Designing a nanobody against thermostable hemolysin

How can a binder grip a surface crowded with arginines? Their side chains are long, flexible, positively charged and well hydrated, so burying them carries a cost. This site on thermostable hemolysin from Alcaligenaceae poses that problem, with arginines on helices and beside a loop containing isoleucine, proline and glycine.

Target sequence: MPHTKLLALPPGLSVASPSSTSVASLHVHAPDDPMRARIESYIRQRYQQRFGASVHEWLPTLVSVQRDGEIMAAAGYRGAADPLFLERYLAAPIEKYLLDEGAPVARGRIVEAGQFAAIRPGAGRLLVPLLARHLHQQGFEWAVSTLTRELHQRFMRMGLAHQPLCVATADHLSEQERADWGTYYAHGPQVFAGRLHAILARFPEHAA

Starting nanobody: EVQLVESGGGLVQAGGSLRLSCVASGIDIKFDELAWYRQPPGNERDWVATIEDDFTNYADSVKGRFTVSRDNAKNTLYLQMNSLEPEDTATYYCWDSDKDIWGQGTLVTVSS

Computed backbone of the complex, before any changes:
């Protein structure tokens, strides 16, 4: 059983912003964290603005990238020791889609990341390296995500190594669930997988 | 040559309006996430506005007064600034966040 923990940010998780002298840092928000509701509100607001969507279920661990007390970006994650939300789009469990040199990947090494939100432009340059390092340090090897066409294109422009697994259709959703997602599925979401060490290799630890 | 060039800055009275332009050369900005930032004298750059596709978003301090838009045929990003206040005094920069390219900036001074 995974444990809900309040995690201290380890040294080296901070990434300097290209337009600022202050350093952005990653903060971890378990369900009982005092700041959790503020992070949920941040994500909910962005999903409402972008898709007209109402977020009702939260990933168990949320993270935020903060600089000078301002939330620059947020996301959530769930280890595959529990069933993943995106497995509803798949014909088989997630580990059947992932092979390291032809060998099976244990579910304990797989993490779903999602609920990506940012008010500020360029948030991926801050969030991705910090989140990927954090997840790798937690023992995960594979990150899987449902990405809209726009977010996938942004990850491609950032040079992130990731591969498509399937189209994420709304066919399995109830009428209420489809209403809750607003226009999300019109954005062509797909399930992608990427190895964390390959993602991290794309982002040097030091910014100029 | 790849560059973003801002223009339209100047001196304006409080309550006035200005329209800033950011013209891209050597790149196509049509599908990019674009932003306006501003740097008040002696301060760090602050985010002002973002446009991606048809989605726009604004800093709280400028909501209702500023409008970001783009003209893909002219490869140009705009910032319409209305009801200007002295605290809007800053150098304004455009940024293509997908390509990580900044303009050189245009100075806006709002007199009281």
């Amino acid at each position: 059983m995974p444990h809900t923990k309040l995690l201290a940010l380890p040294p080296g998780l901070s990434v300097a912003s290209p337009s600022s002298t202050s350093v952005a840092s990653l903060h971890v928000h378990a369900p009982d964290d005092p700041m959790r509701a503020r992070i949920e509100s941040y994500i909910r607001q962005r999903y409402q603005q972008r898709f007209g969507a109402s977020v009702h279920e939260w990933l168990p661990t949320l993270v935020s990238v903060q600089r000078d007390g301002e939330i620059m970006a947020a996301a959530g994650y769930r280890g595959a020791a529990d069933p993943l939300f995106l497995e509803r789009y798949l014909a088989a469990p997630i580990e059947k889609y992932l092979l390291d040199e032809g060998a099976p990947v244990a579910r304990g090494r797989i993490v779903e990341a999602g609920q990506f939100a940012a008010i500020r432009p360029g948030a991926g340059r801050l969030l991705v390296p910090l989140l990927a390092r954090h997840l790798h340090q937690q023992g995960f090897e594979w990150a899987v995500s449902t990405l809209t066409r726009e977010l996938h294109q942004r990850f491609m422009r950032m040079g992130l190594a990731h591969q498509p697994l399937c189209v994420a259709t709304a066919d399995h959703l109830s009428e209420q669930e489809r209403a809750d997602w607003g226009t999300y599925y019109a954005h062509g979401p797909q399930v992608f997988a990427g190895r964390l060490h390959a993602i991290l290799a794309r982002f040097p630890e030091h910014a100029a | 040559e790849v560059q973003l060039v801002e223009s339209g800055g100047g001196l304006v009275q409080a309550g006035g309006s200005l329209r800033l332009s950011c013209v891209a050369s050597g790149i196509d900005i049509k599908f990019d996430e674009l932003a306006w930032y501003r740097q008040p004298p002696g301060n760090e750059r602050d985010w002002v506005a973002t446009i991606e596709d048809d989605f726009t978003n604004y800093a709280d301090s400028v909501k209702g007064r500023f409008t970001v838009s783009r003209d893909n045929a002219k490869n140009t990003l705009y910032l319409q600034m209305n009801s200007l206040e002295p605290e809007d005094t800053a150098t304004y920069y455009c940024w293509d966040s997908d390509k990580d390219i900044w303009g050189q900036g245009t100075l806006v001074t709002v007199s009281s």

All structures and outcomes here are computed rather than measured, reflecting how a structure prediction model rates each interface. Each design is built on the current lead and compared with it, beginning with the starting nanobody.

1. What does D100F do in CDR3? Prediction: it ranks far worse. Binder Asp100 lies against target Arg125, and with phenylalanine there the model cannot place the nanobody reliably. A bulky ring may suit this spot poorly, but there are no new contacts to inspect.

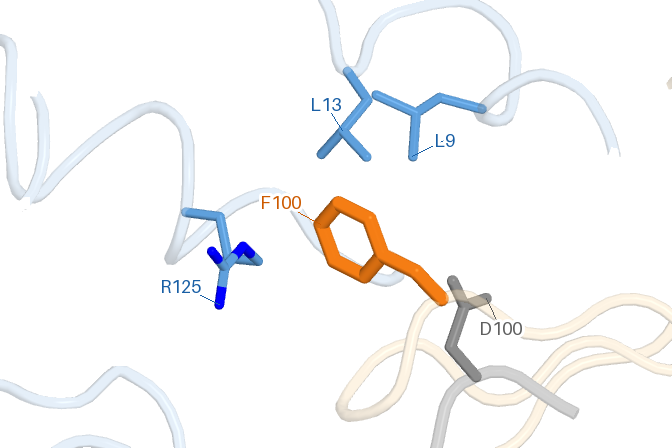
D100F near target Leu9, Leu13 and Arg125, with the old side chain gray, the new one orange and target residues blue. Only one of the repeated predictions is pictured each time, with dashes for its possible hydrogen bonds; a bond that most other predictions lack is treated as absent in the text.

2. How does E33Y+F55D fare? Prediction: predicted affinity is far lower. Binder Glu33 forms a salt bridge with target Arg154 and a hydrogen bond to the backbone of target Gly122, while binder Phe55 rests on target Arg50. No dependable complex emerges. Losing the glutamate's two polar links is a plausible cause, though either change could be responsible.

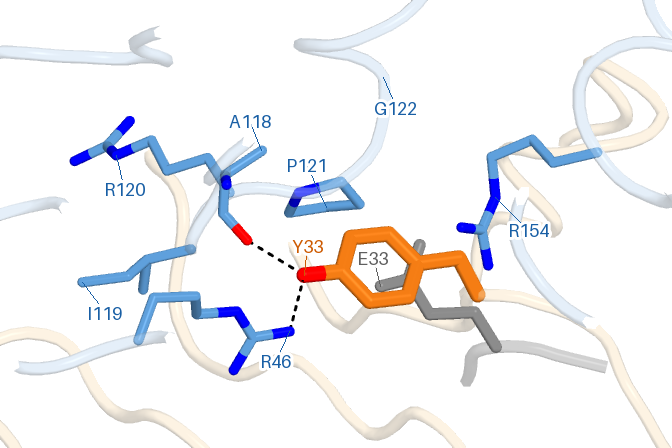
E33Y near target Pro121, Gly122 and Arg154.

3. What follows from A35T+F55P? Prediction: the pair ranks far worse. In the current lead, Ala35 touches target Pro121 and Phe55 touches target Arg50; the variant's placement is uncertain. Threonine adds polarity beside a nonpolar ring and proline constrains the CDR2 backbone, so both are suspects.

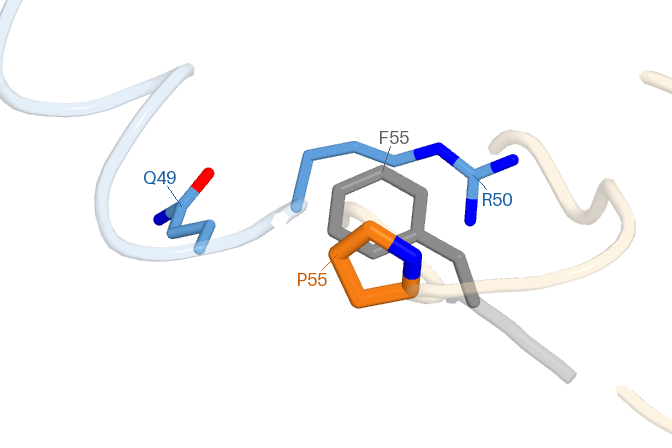
F55P laid onto the earlier design's pose, beside target Gln49 and Arg50.

4. Where does T50M+K99R rank? Prediction: it ranks better and becomes the current lead. In CDR2, Thr50 touches only target Pro121, whereas the longer Met50 also reaches target Arg120. In CDR3, Lys99 grazes target Arg125, whereas Arg99 lies against target Arg157. The charges match, but arginines can stack their flat ends. As the nanobody shifts, its Asp32 and the backbone of its Phe31 also engage Arg157, while contacts with target Arg50 are lost. Added packing may explain the gain, though neither change is isolated.

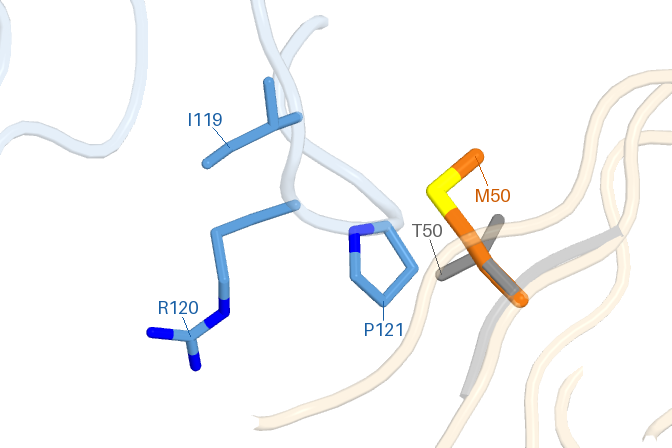
T50M beside target Ile119, Arg120 and Pro121, with the old binder laid onto the new pose.

5. What happens with two valines, F55V+D100V? Prediction: predicted affinity is about the same, and the current lead stays. Binder position 55 moves from target Arg46 to Gln49 and Arg50. Binder Val100 gives up the salt bridge to target Arg125 but still touches it and adds target Leu9. Gains and losses elsewhere may balance too. At least in this pairing, position 100 need not be charged.

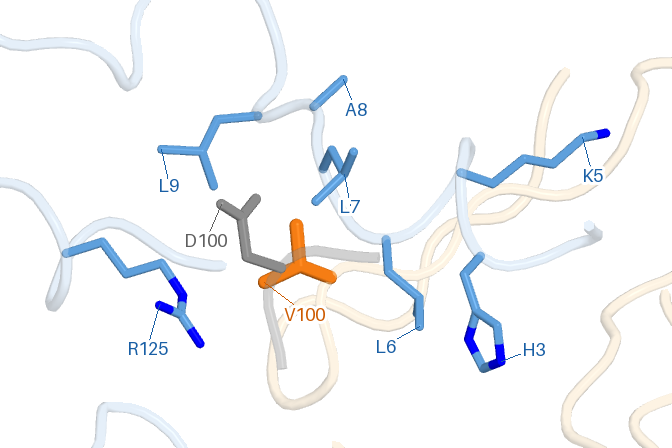
D100V near target Leu7, Leu9 and Arg125.

6. What about F55D alone? Prediction: it is predicted to diminish binding. Binder Phe55 rests against target Arg46, but Asp55 finds no lasting partner, and binder Glu52 loses its salt bridge to Arg46 as the complex shifts. Nonpolar contact appears more useful here than another negative charge.

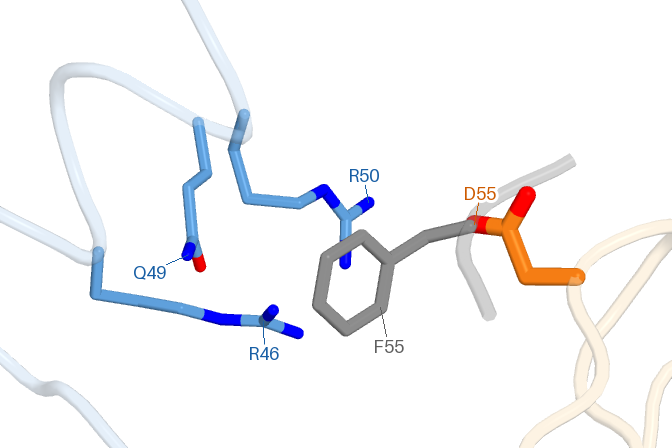
F55D near target Arg46, Gln49 and Arg50.

7. How does the interface respond to E33F+N57A? Prediction: the design ranks far worse. Binder Glu33 and Asn57 hydrogen-bond to the target backbone at Gly122 and Ile119 respectively, and Glu33 pairs with target Arg154. Neither new side chain can make such links, which may be why the model finds no convincing arrangement.

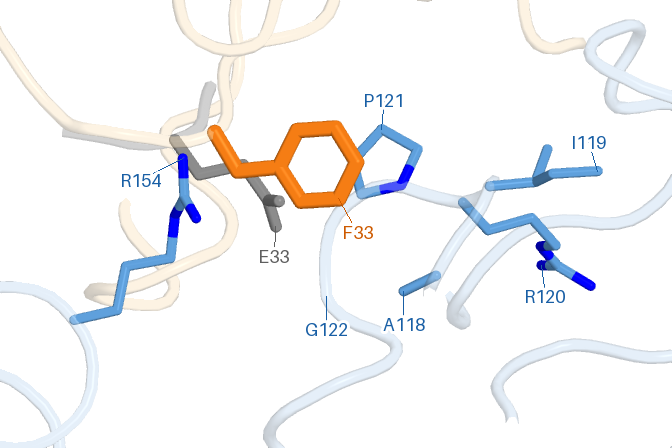
E33F near target Ile119, Pro121, Gly122 and Arg154.

8. Which way does N57T+R99W go? Prediction: predicted affinity is lower. Binder Thr57 keeps the hydrogen bond to target Ile119, and Trp99 still touches target Arg157. The nanobody shifts, however, and its residues 31 and 32 lose contacts with Arg157, while its Met50 leaves target Arg120. The cost may lie in these indirect losses.

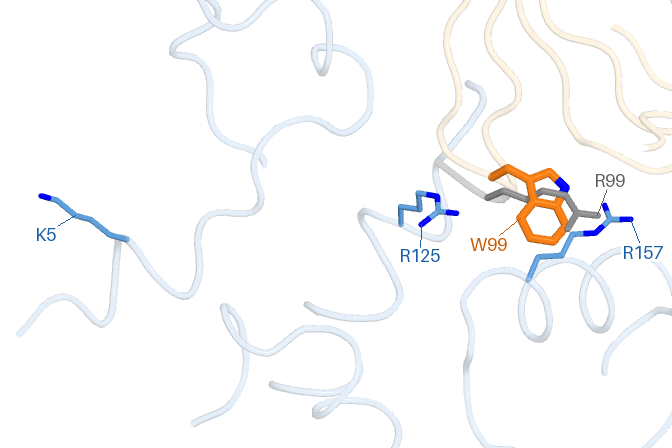
R99W near target Lys5, Arg125 and Arg157.

9. What comes of M50T+D100Y? Prediction: it ranks far worse. The changes remove the methionine spanning target Arg120 and Pro121 and the aspartate paired with target Arg125, and no trustworthy complex results. This echoes the aromatic at position 100 in design 1, although the return to threonine may contribute.

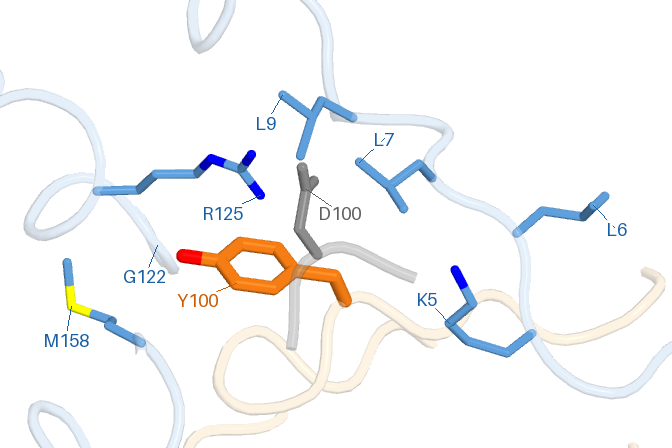
D100Y near target Leu9, Gly122, Arg125 and Met158.

10. What do the smaller side chains of A35G+R99S do? Prediction: they are predicted to diminish binding sharply. Binder Ala35 and Arg99 sit against target Pro121 and Arg157 respectively, but glycine and serine hardly reach them. Salt bridges from binder Glu33 to target Arg154 and binder Asp98 to target Arg157 also disappear. New contacts from binder Ser97 apparently cannot compensate.

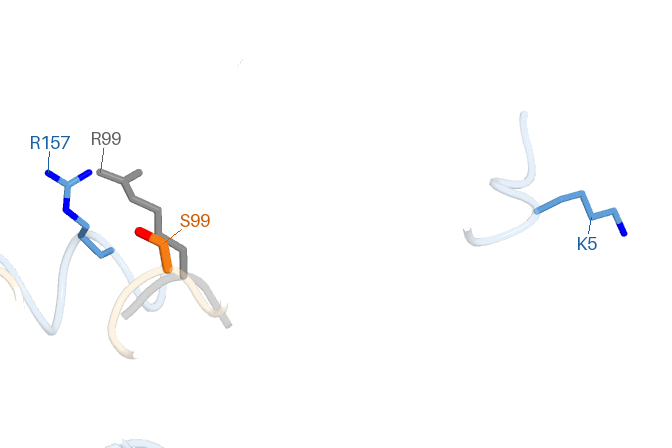
R99S near target Lys5 and Arg157.

11. How does D32Y+D100P compare? Prediction: it ranks worse. In CDR1, Tyr32 keeps contact with target Arg157 but loses the aspartate's salt bridge. Binder Pro100 lets go of target Arg125, and binder Asp98 parts from target Arg154. Losing several charge pairs probably explains the decline.

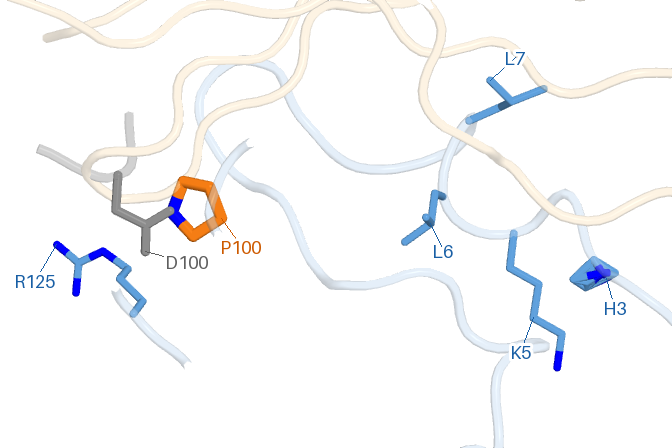
D100P near target Lys5, Leu7 and Arg125.

12. What is the effect of F31D+R99H? Prediction: predicted affinity is lower. Binder Asp31 loses Phe31's backbone hydrogen bond to target Arg157 and only brushes target Gln153. Binder His99 skims Arg157, where arginine lay against it. A looser hold on Arg157 seems to outweigh new contacts with target Gln49 and Arg50.

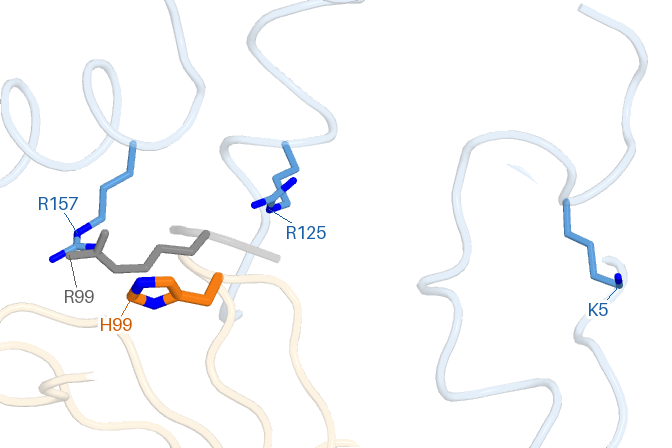
R99H near target Lys5, Arg125 and Arg157.

13. What does F31E do in CDR1? Prediction: it is predicted to boost binding and joins the current lead. Binder Glu31 keeps the backbone hydrogen bond to target Arg157 and adds a salt bridge to target Arg149. Glutamate is one carbon longer than aspartate, which may supply the reach missing in design 12, although that design also changes position 99.

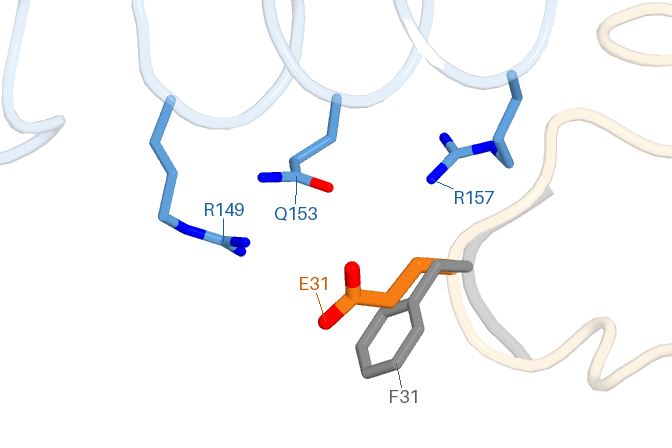
F31E near target Arg149, Gln153 and Arg157.

14. Where does A35I+N57Q land? Prediction: it ranks better, and both changes are carried forward. Binder Ile35 offers target Pro121 more nonpolar surface than alanine does. Binder Gln57 preserves the hydrogen bond to target Ile119 and also touches Pro121. The complex shifts, giving framework Asp46 a salt bridge to target Arg120 while some packing elsewhere is lost. A closer fit around the proline is plausible, but the credit cannot be divided.

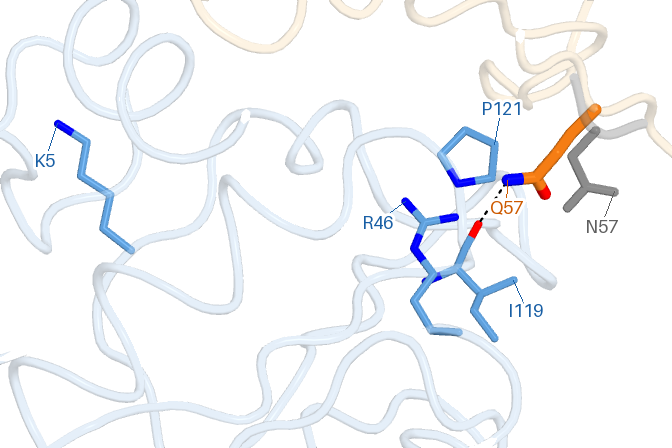
N57Q near target Arg46, Ile119 and Pro121.

15. How does F55Y+D100G fare? Prediction: it ranks worse, leaving the current lead in place. Binder Phe55 lies against target Gln49 and Arg50, whereas tyrosine only grazes Arg50. Binder Gly100 cannot keep the salt bridge to target Arg125, and binder Glu31 loses its bridge to target Arg149. The cost is probably spread across these contacts.

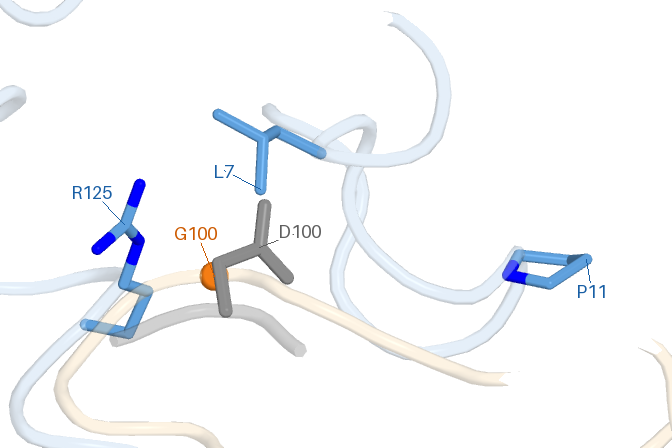
D100G near target Leu7, Pro11 and Arg125.

The best overall is design 14, which carries F31E+A35I+T50M+N57Q+K99R. It ranks far better than the start, and its interface is predicted with confidence.

Final nanobody: EVQLVESGGGLVQAGGSLRLSCVASGIDIKEDELIWYRQPPGNERDWVAMIEDDFTQYADSVKGRFTVSRDNAKNTLYLQMNSLEPEDTATYYCWDSDRDIWGQGTLVTVSS

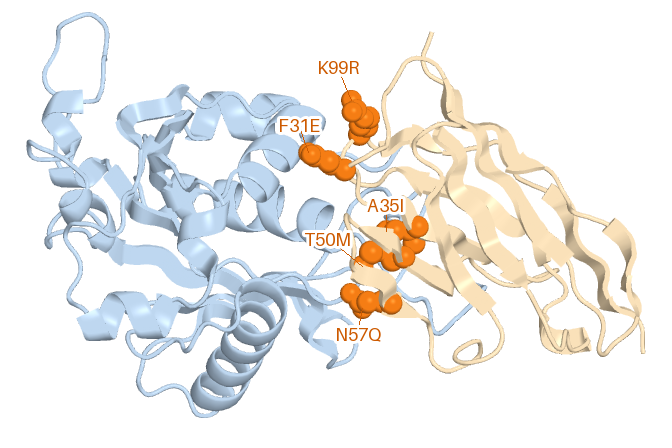
The whole final complex, with the target pale blue, the binder pale orange and side chains that differ from the start as orange spheres.

What does this target want from a binder? The predictions favor acidic side chains placed within reach of its arginines. Binder Glu31 pairs with target Arg149, Asp32 with Arg157, Glu33 with Arg154, Asp46 with Arg120 and Asp100 with Arg125, while binder Glu52 and Asp98 each bridge more than one arginine. Around target Pro121, they favor nonpolar cover from binder Ile35, Trp47 and Met50, with binder Glu33 and Gln57 bonding to the loop's backbone. They also favor phenylalanine at binder position 55 and, despite the like charge, arginine at binder position 99 against target Arg157.

The predictions disfavor aspartate at binder position 55 and phenylalanine at 100, although valines at both are tolerated together. Paired changes also warn, less directly, against aromatics at 33, glycine at 35, tryptophan, serine or histidine at 99, and tyrosine, proline or glycine at 100. Even on this positive surface, an added negative charge appears to help only where it can reach a partner.